Mutating a minibinder against Yarrowia YALI0E00572p

The target was the Yarrowia protein YALI0E00572p, or possibly one domain of it, and the binder was a 68-residue minibinder. All structures and binding effects here were computed, and none were measured.

Target sequence: MLRIRPVLRQTTLLRHMSSSNTPITDAINSRVKQEFTPVFFKVNNDSHKHAHHAAMRGSDNTIESHFRLTIVSDKFEGKSAPIRHRMVYKLFEEEMAQPNGLHALSLTTKTPKEWEALEKK

Starting binder: QPSPNYQSMRFSDGSEVWFDPDTQELTVYRPDGTVERRGRAPVDPDMTIHDIMERFGFNPEDFEEIAQ

A model of the two together, with the target as the first chain:
Amino acid sequence: MLRIRPVLRQTTLLRHMSSSNTPITDAINSRVKQEFTPVFFKVNNDSHKHAHHAAMRGSDNTIESHFRLTIVSDKFEGKSAPIRHRMVYKLFEEEMAQPNGLHALSLTTKTPKEWEALEKK
Amino acid sequence: QPSPNYQSMRFSDGSEVWFDPDTQELTVYRPDGTVERRGRAPVDPDMTIHDIMERFGFNPEDFEEIAQ
């Protein structure tokens, strides 16, 4: 079994997925959950706020271009925010590089302890 | 003491933007290796990194333009 095509398959899925209306959202959910096993994970799709600009620039992707992620995971314990965020951005390098992929990806990362401190008002 | 609102945004041009709420500094890392810092503007806790960029005089849409 050759594994040299996972990048091509992802590219093909982004351009030619006929079975999913939201292939980038689906990739975000599956990859973050697999990599970080988060105790809390929220995906905010902000693409509608930027659709006019994207259309004016000739982009074909006006519905899955801008996301804000909040990820709470034990995998972030002992890591600085720059390291945590780089771990996440690495998962989506190809989608960020594609003309019709992600245009902007915003991150907030926390450990469960940091997250619980915010709730303990 | 962890900062609850440490935020970043990565753009399709390869730029990366960071906000540290403890220092109240916005830092812009560009793909050519240049780094710009801005600080000391008031930032509302509810602001997204996109709003913060505009507060510090950046237009986030400029970071989405790819020549190729």

The binder's first strand lay alongside a target strand, with binder S8, R10 and S12 making backbone hydrogen bonds to target L107, L105 and H103. Binder S8 also hydrogen bonded to H85 and Y89 on a target helix, and binder W18 rested against target A81, P82 and H85. Elsewhere, the binder's helices met target H50, H53 and H66. Each mutant was compared with the best design up to that point, called the parent sequence.

1. The first mutant combined S12Y and E61Q. Binder S12 had hydrogen bonded to the backbone of target H103, and binder E61 had leaned on target H53. This form was predicted to grip the target less tightly, and was dropped. Y12 spread across target M96 through P99 as well as H103, Q61 hydrogen bonded to target H53, and the binder shifted. Accommodating the large ring may have disturbed the fit, although either mutation could have been responsible.

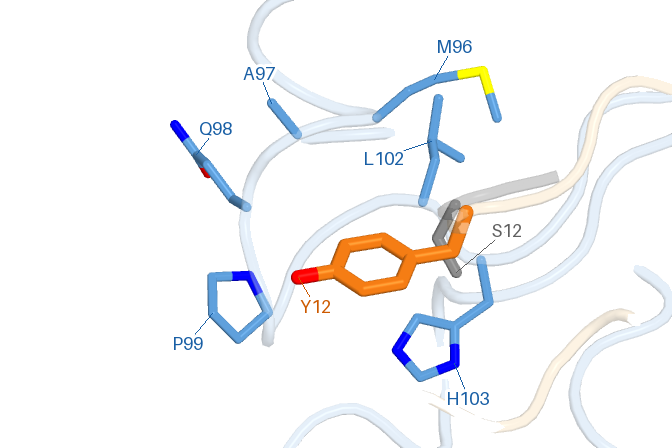
S12Y beside target M96 to P99, L102 and H103, with the old side chain gray, the new one orange and target residues blue. The close-ups each come from a single predicted structure, whose polar contacts are dashed; the discussion ignores those that don't recur across predictions.

2. Y6L and F11H replaced binder aromatics that touched target A81 and A104, respectively. The variant's predicted grip was far looser than before. L6 still reached target A81, but H11 turned to hydrogen bond with target H103. The binder moved, and its S8 and E64 lost hydrogen bonds to target S106 and H66. A polar ring may have been a poor substitute for phenylalanine against a nonpolar alanine.

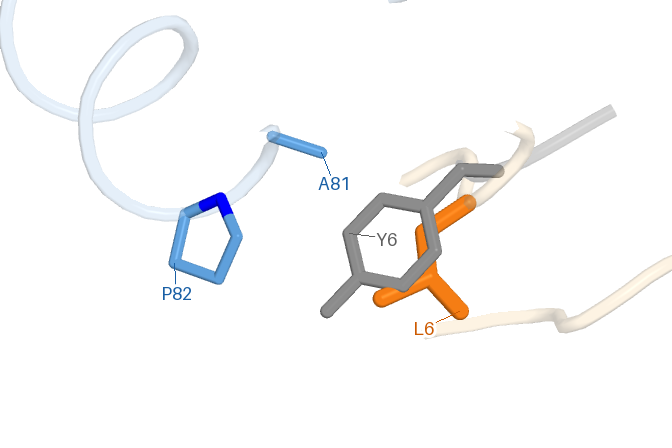
Y6L near target A81 and P82.

3. Next came M9Q with I49T. Binder M9 lay against target A104 and S106, while binder I49 only grazed target S106. Were the binder to take on both, the expected result would be little change in binding, so the parent sequence stayed. Q9 and T49 reproduced the old contacts. Glutamine is unbranched and nearly as long as methionine, which probably let it fill the same space in this setting.

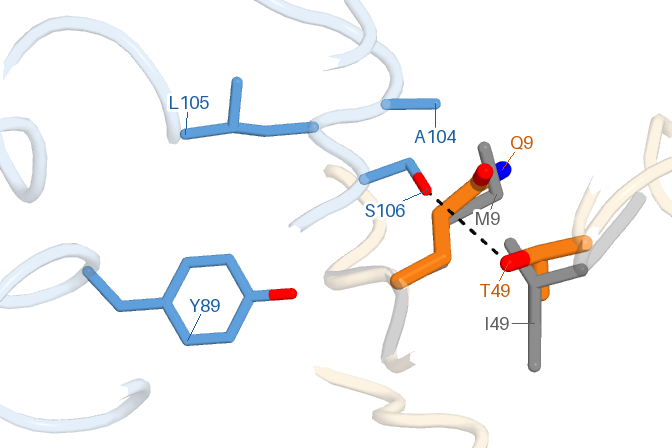
M9Q and I49T with target Y89, A104, L105 and S106.

4. S8N and M9Y altered neighbours in the binder's first strand, where S8 hydrogen bonded to target H85 and Y89 and M9 covered target A104 and S106. This form was predicted to grip far less tightly. No reliable bound arrangement emerged, so new contacts could not be read. Both replacements were bulkier and may have crowded the paired strands.

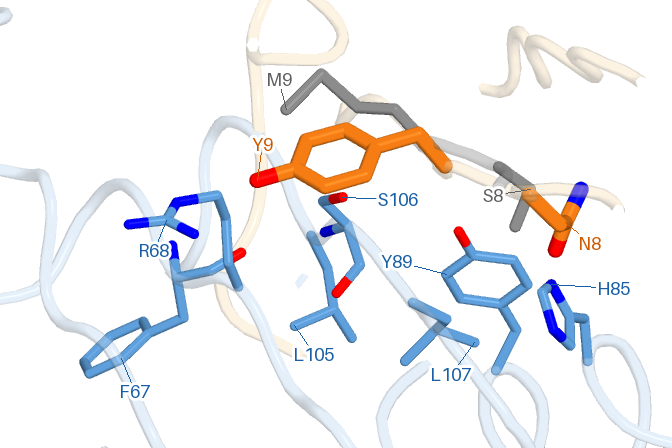
S8N and M9Y overlaid on the parent's pose, near target H85, Y89 and L105 to L107.

5. In the E16D and E64M mutant, the outgoing glutamates had touched target Y89 and hydrogen bonded to target H66, respectively. Its computed grip was looser than the parent's. The shorter D16 made no lasting contact, while M64 lay against target H66 and H103 without a hydrogen bond. Either loss might have mattered, and the pair could not separate them.

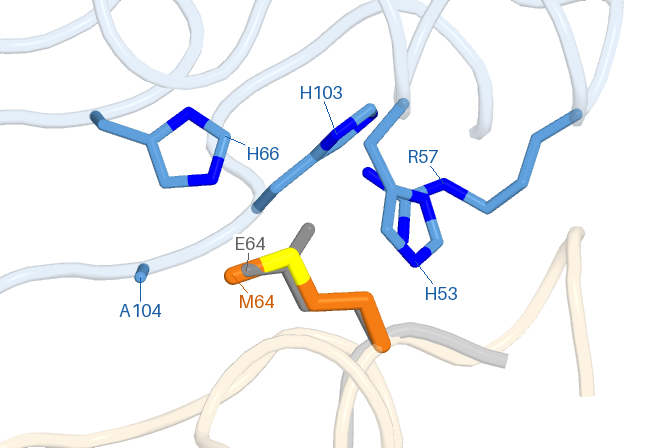
E64M among target H53, R57, H66, H103 and A104.

6. P4L was paired with H50E. Binder P4 had touched target L118 and made a backbone hydrogen bond to target K110, and binder H50 had rested against the target's own H50. Adopting these was predicted to improve binding, and the mutant became the parent sequence. L4 had no persistent contact, but binder N5 now met target T108 and hydrogen bonded to target K110. E50 hydrogen bonded to target H50, despite the like charge of target D46 nearby. That bond, or a loop freed from proline's rigidity, could explain the gain.

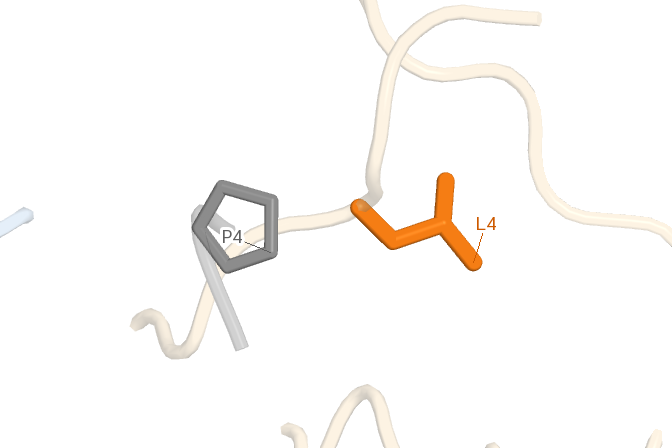
P4L with the old binder overlaid on the new pose and no target residue near enough to draw.

7. Y6V and E64A shortened the binder side chains that touched target A81 and hydrogen bonded to target H66. This form was predicted to grip about as tightly, and was not kept. V6 still met target A81, whereas A64 only brushed target R57, H66 and H103. Binder E61 picked up a hydrogen bond to target H50, which may have compensated. Neither the tyrosine ring nor the glutamate seemed essential.

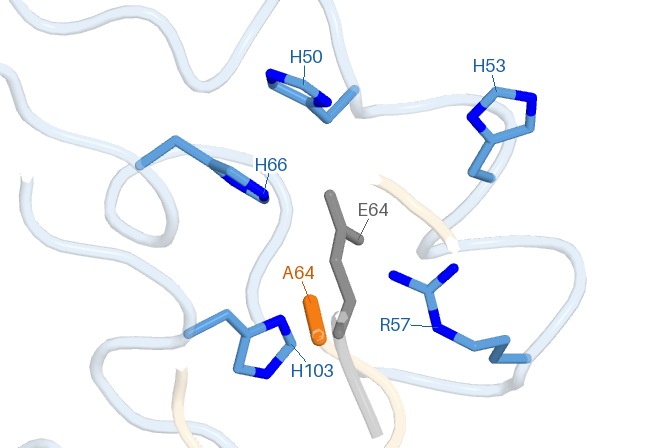
E64A facing target H50, H53, R57, H66 and H103.

8. R10A came with E64Q. Binder R10 had stretched over target Y89 and M96, and binder E64 had bonded to target H66. The variant's modelled grip was no tighter or looser than before, leaving the parent in place. A10 lost target M96 but kept target Y89 and the backbone pairing with target L105. Q64 hydrogen bonded to target H66 and H103. Position 10 apparently contributed much through its backbone, which alanine preserved.

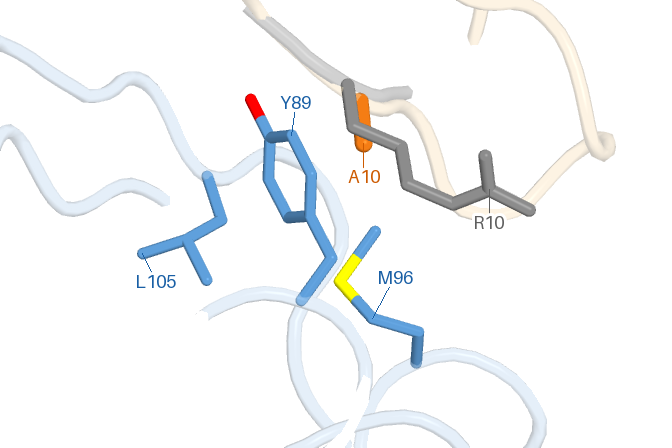
R10A beside target Y89, M96 and L105.

9. E50D and E61D each trimmed a binder glutamate by one carbon. E50 had hydrogen bonded to target H50, and E61 had sat against target H53. Making both mutations was expected to leave binding about the same, and they were not carried forward. D50 lost its hydrogen bond and remained near target D46, but D61 bonded to target H50 while holding on to target H53. One acid may have covered for the other.

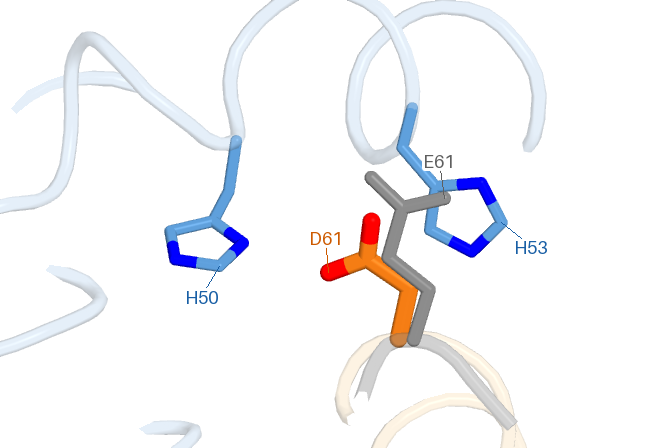
E61D with target H50 and H53.

10. M9A and F11M changed the two binder side chains resting on target A104, with M9 also touching target S106. This form was predicted to hold the target much more weakly. The modelling found no dependable placement for it. Removing most of one side chain and the ring of the other plausibly took away too much of the nonpolar cover over the paired strands.

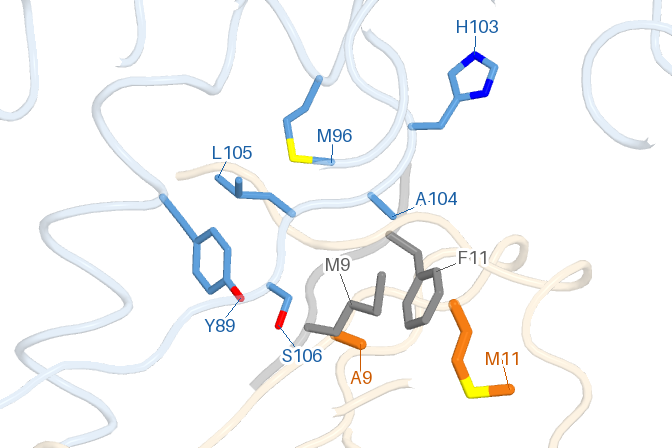
M9A and F11M overlaid on the parent's pose, near target Y89, M96 and H103 to S106.

11. The next pair was S8A and S12D. Binder S8 hydrogen bonded to target H85 and Y89, and binder S12 paired with the backbone of target H103. The predicted grip was far looser, and the binder's position was left uncertain. Alanine lacks serine's hydroxyl, and aspartate put a charge at the end of the pairing. Both mutants that replaced S8 had fared badly, which suggested the serine mattered, though neither changed it alone.

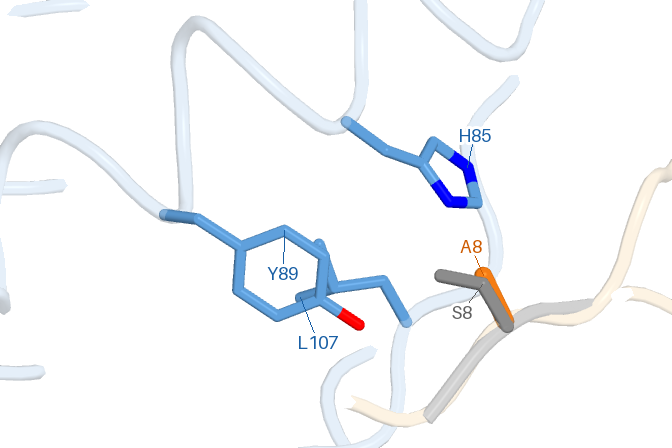
S8A overlaid on the parent's pose, with target H85, Y89 and L107.

12. E16D was tried with E65V. Binder E16 now only skimmed target Y89, while binder E65 formed a salt bridge with target R57. Were the binder to take these on, the predicted result would be a loss of binding. Neither new residue kept a regular target contact, and binder N5 left target T108. The missing salt bridge was a plausible cause, but E16D had now appeared in both this mutant and mutant 5, with similar results.

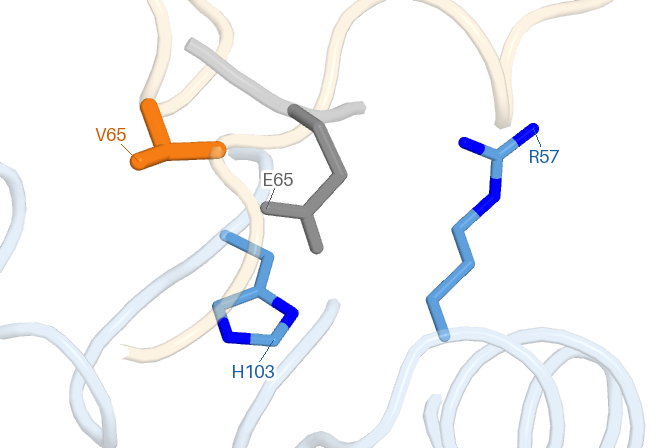
E65V near target R57 and H103.

13. S12A was combined with I52L. Binder S12 lay against target H103 and paired with its backbone, whereas binder I52 had no consistent target contact. This form was predicted to grip more tightly and became the parent sequence. A12 kept the serine's contacts, L52 stayed off the target, and binder E64 gained a hydrogen bond to target H103. The contacts explained little, but a small, uncharged residue at 12 would fit the earlier results with tyrosine and aspartate.

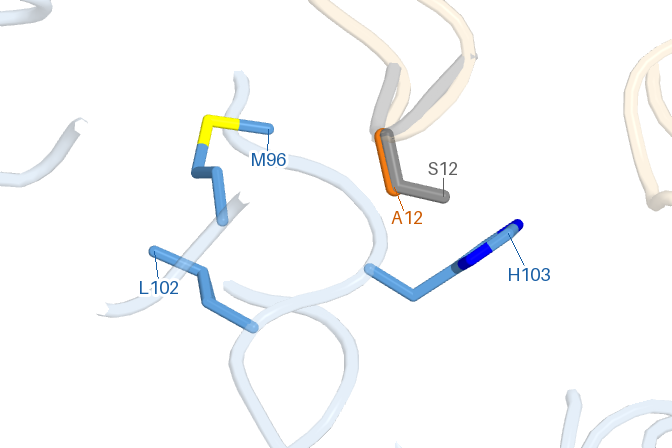
S12A next to target M96, L102 and H103.

14. Y6I and E50D replaced the binder tyrosine on target A81 and the glutamate bonded to target H50. The variant's computed grip was much looser than before. I6 left target A81 and only grazed target H85, L107 and T108. D50 lost its hydrogen bond while staying close to target D46, and binder E64 lost its bond to target H66. Unlike in mutant 9, no D61 stepped in at target H50, which may explain the difference.

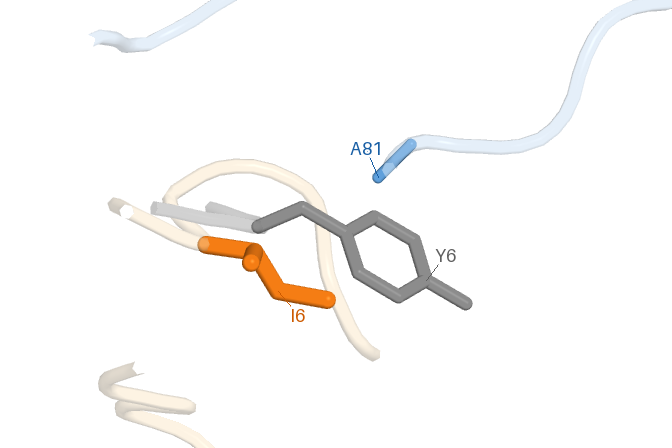
Y6I near target A81.

15. R10Y was paired with E50M. Binder R10 lay over target Y89 and M96, and binder E50 hydrogen bonded to target H50. Taking on both was predicted to cause a large loss of binding. Y10 kept the arginine's contacts, while M50 touched target H50 without bonding to it, and binder E64 lost its bond to target H103. This again pointed toward the polar contact with target H50, though the tyrosine could not be cleared.

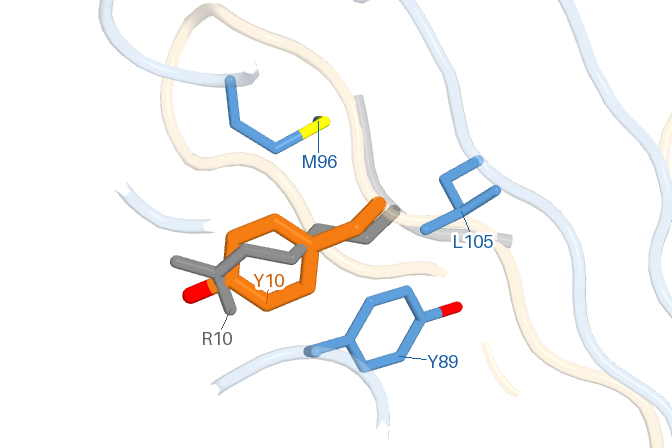
R10Y against target Y89, M96 and L105.

16. Y6A and E16K changed the binder tyrosine touching target A81 and a glutamate that no longer had a stable target contact. This form was predicted to grip more tightly, and it took over as the parent sequence. A6 only brushed the target and K16 had no lasting partner, but binder E64 gained a hydrogen bond to target H50. The mutated residues' contacts did not explain the gain, which may have come indirectly from the reduced bulk or the reversed charge.

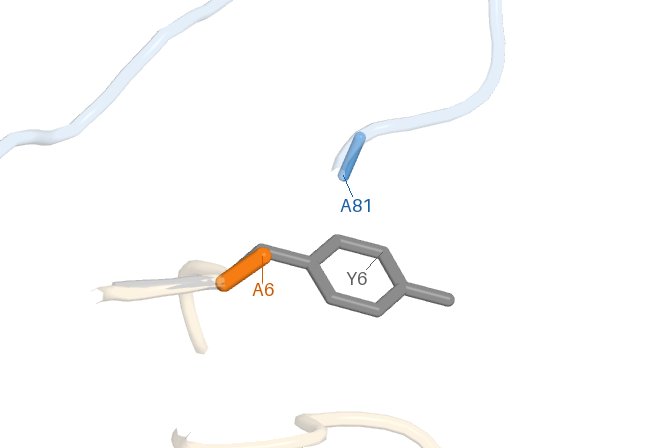
Y6A near target A81.

17. M9Q was next combined with D51A. Binder M9 touched target S106 and bonded through its backbone to target Y89, while binder D51 made no regular target contact. The predicted grip was far looser, with no trustworthy bound structure. Since M9Q had been tolerated in mutant 3, either its effect depended on the surrounding sequence or D51A disturbed the binder's own helix.

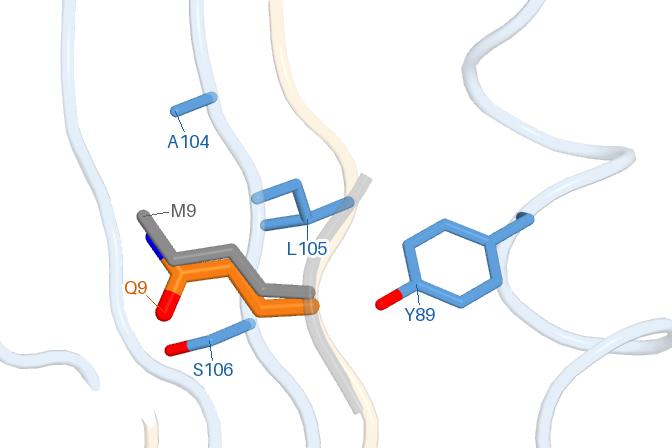
M9Q overlaid on the parent's pose, with target Y89, A104, L105 and S106.

18. Another mutant joined M9Q to I49E, changing the binder methionine that lay on target S106 and the isoleucine that just reached it. Were the binder to adopt these, a large loss of binding would be expected. Again the complex could not be modelled with confidence. Making both residues polar, and one charged, may have disrupted a nonpolar patch supporting the first strand.

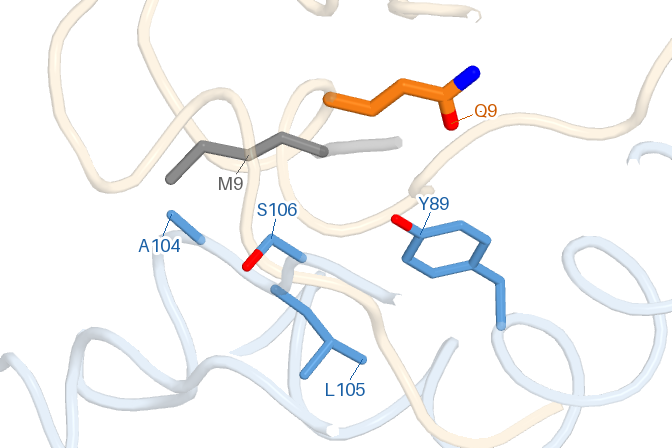
M9Q overlaid on the parent's pose, beside target Y89 and A104 to S106.

19. K16E and I49E restored the glutamate at binder position 16, where lysine had no steady partner, and replaced the isoleucine skimming target S106. This form was predicted to grip far less tightly. E16 formed a salt bridge with target R86, but E49 made no lasting contact, the binder shifted, and binder M9 lost its backbone bond to target Y89. Both mutants carrying I49E had fared badly, so an acid there was suspect, although undoing E16K may have contributed.

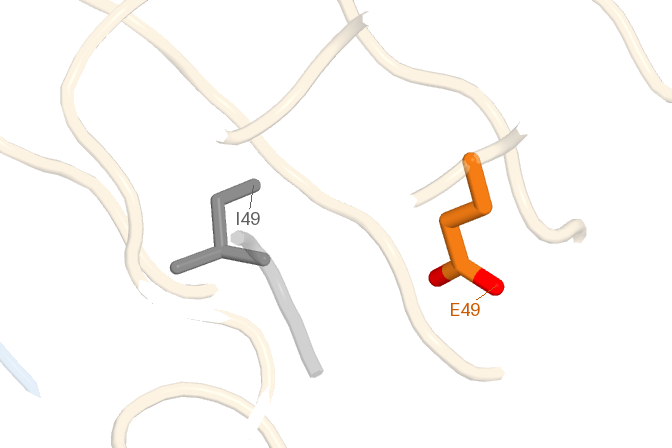
I49E with the old binder overlaid on the new pose and no target residue near enough to draw.

The best design overall was mutant 16, carrying P4L, Y6A, S12A, E16K, H50E and I52L. It was predicted to bind far better than the starting design, with a confidently modelled interface.

Final binder: QPSLNAQSMRFADGSKVWFDPDTQELTVYRPDGTVERRGRAPVDPDMTIEDLMERFGFNPEDFEEIAQ

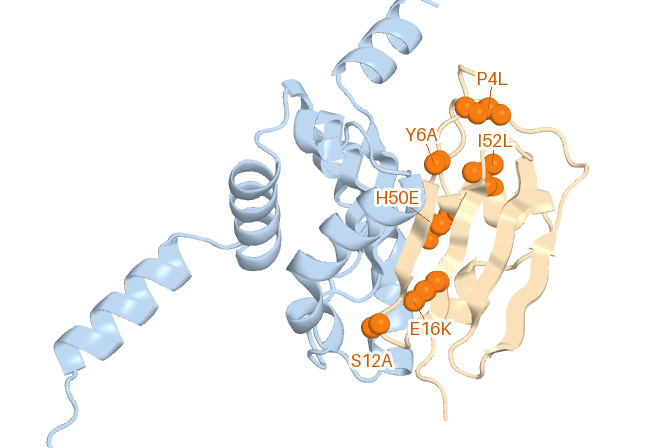
The whole final complex, with the target pale blue, the binder pale orange and side chains that differ from the start as orange spheres.

Because mutations came in pairs, the preferences at single positions remained inferences. The predictions favored a binder strand paired with target H103, L105 and L107. Along it, they favored serine at 8 to bond with target H85 and Y89, methionine at 9 and phenylalanine at 11 over target S106 and A104, and a small, neutral residue at 12. Position 10 tolerated alanine. Binder W18 stayed against target A81, P82 and H85, but was never varied.

At the target's histidine cluster, the predictions favored a hydrogen bond partner for target H50, best supplied by glutamate at binder 50. Glutamates at binder 61 and 64 met target H53, H66 and R57, with 64 fairly forgiving. Alanine at 6 and lysine at 16 were favored together. The changes to avoid, on these predictions, were replacing S8, making position 9 much larger or smaller, losing the F11 ring, putting bulk or an acid at 12, and placing aspartate at 16 or glutamate at 49. Glutamine at 9 and removing the acid at 65 also looked risky.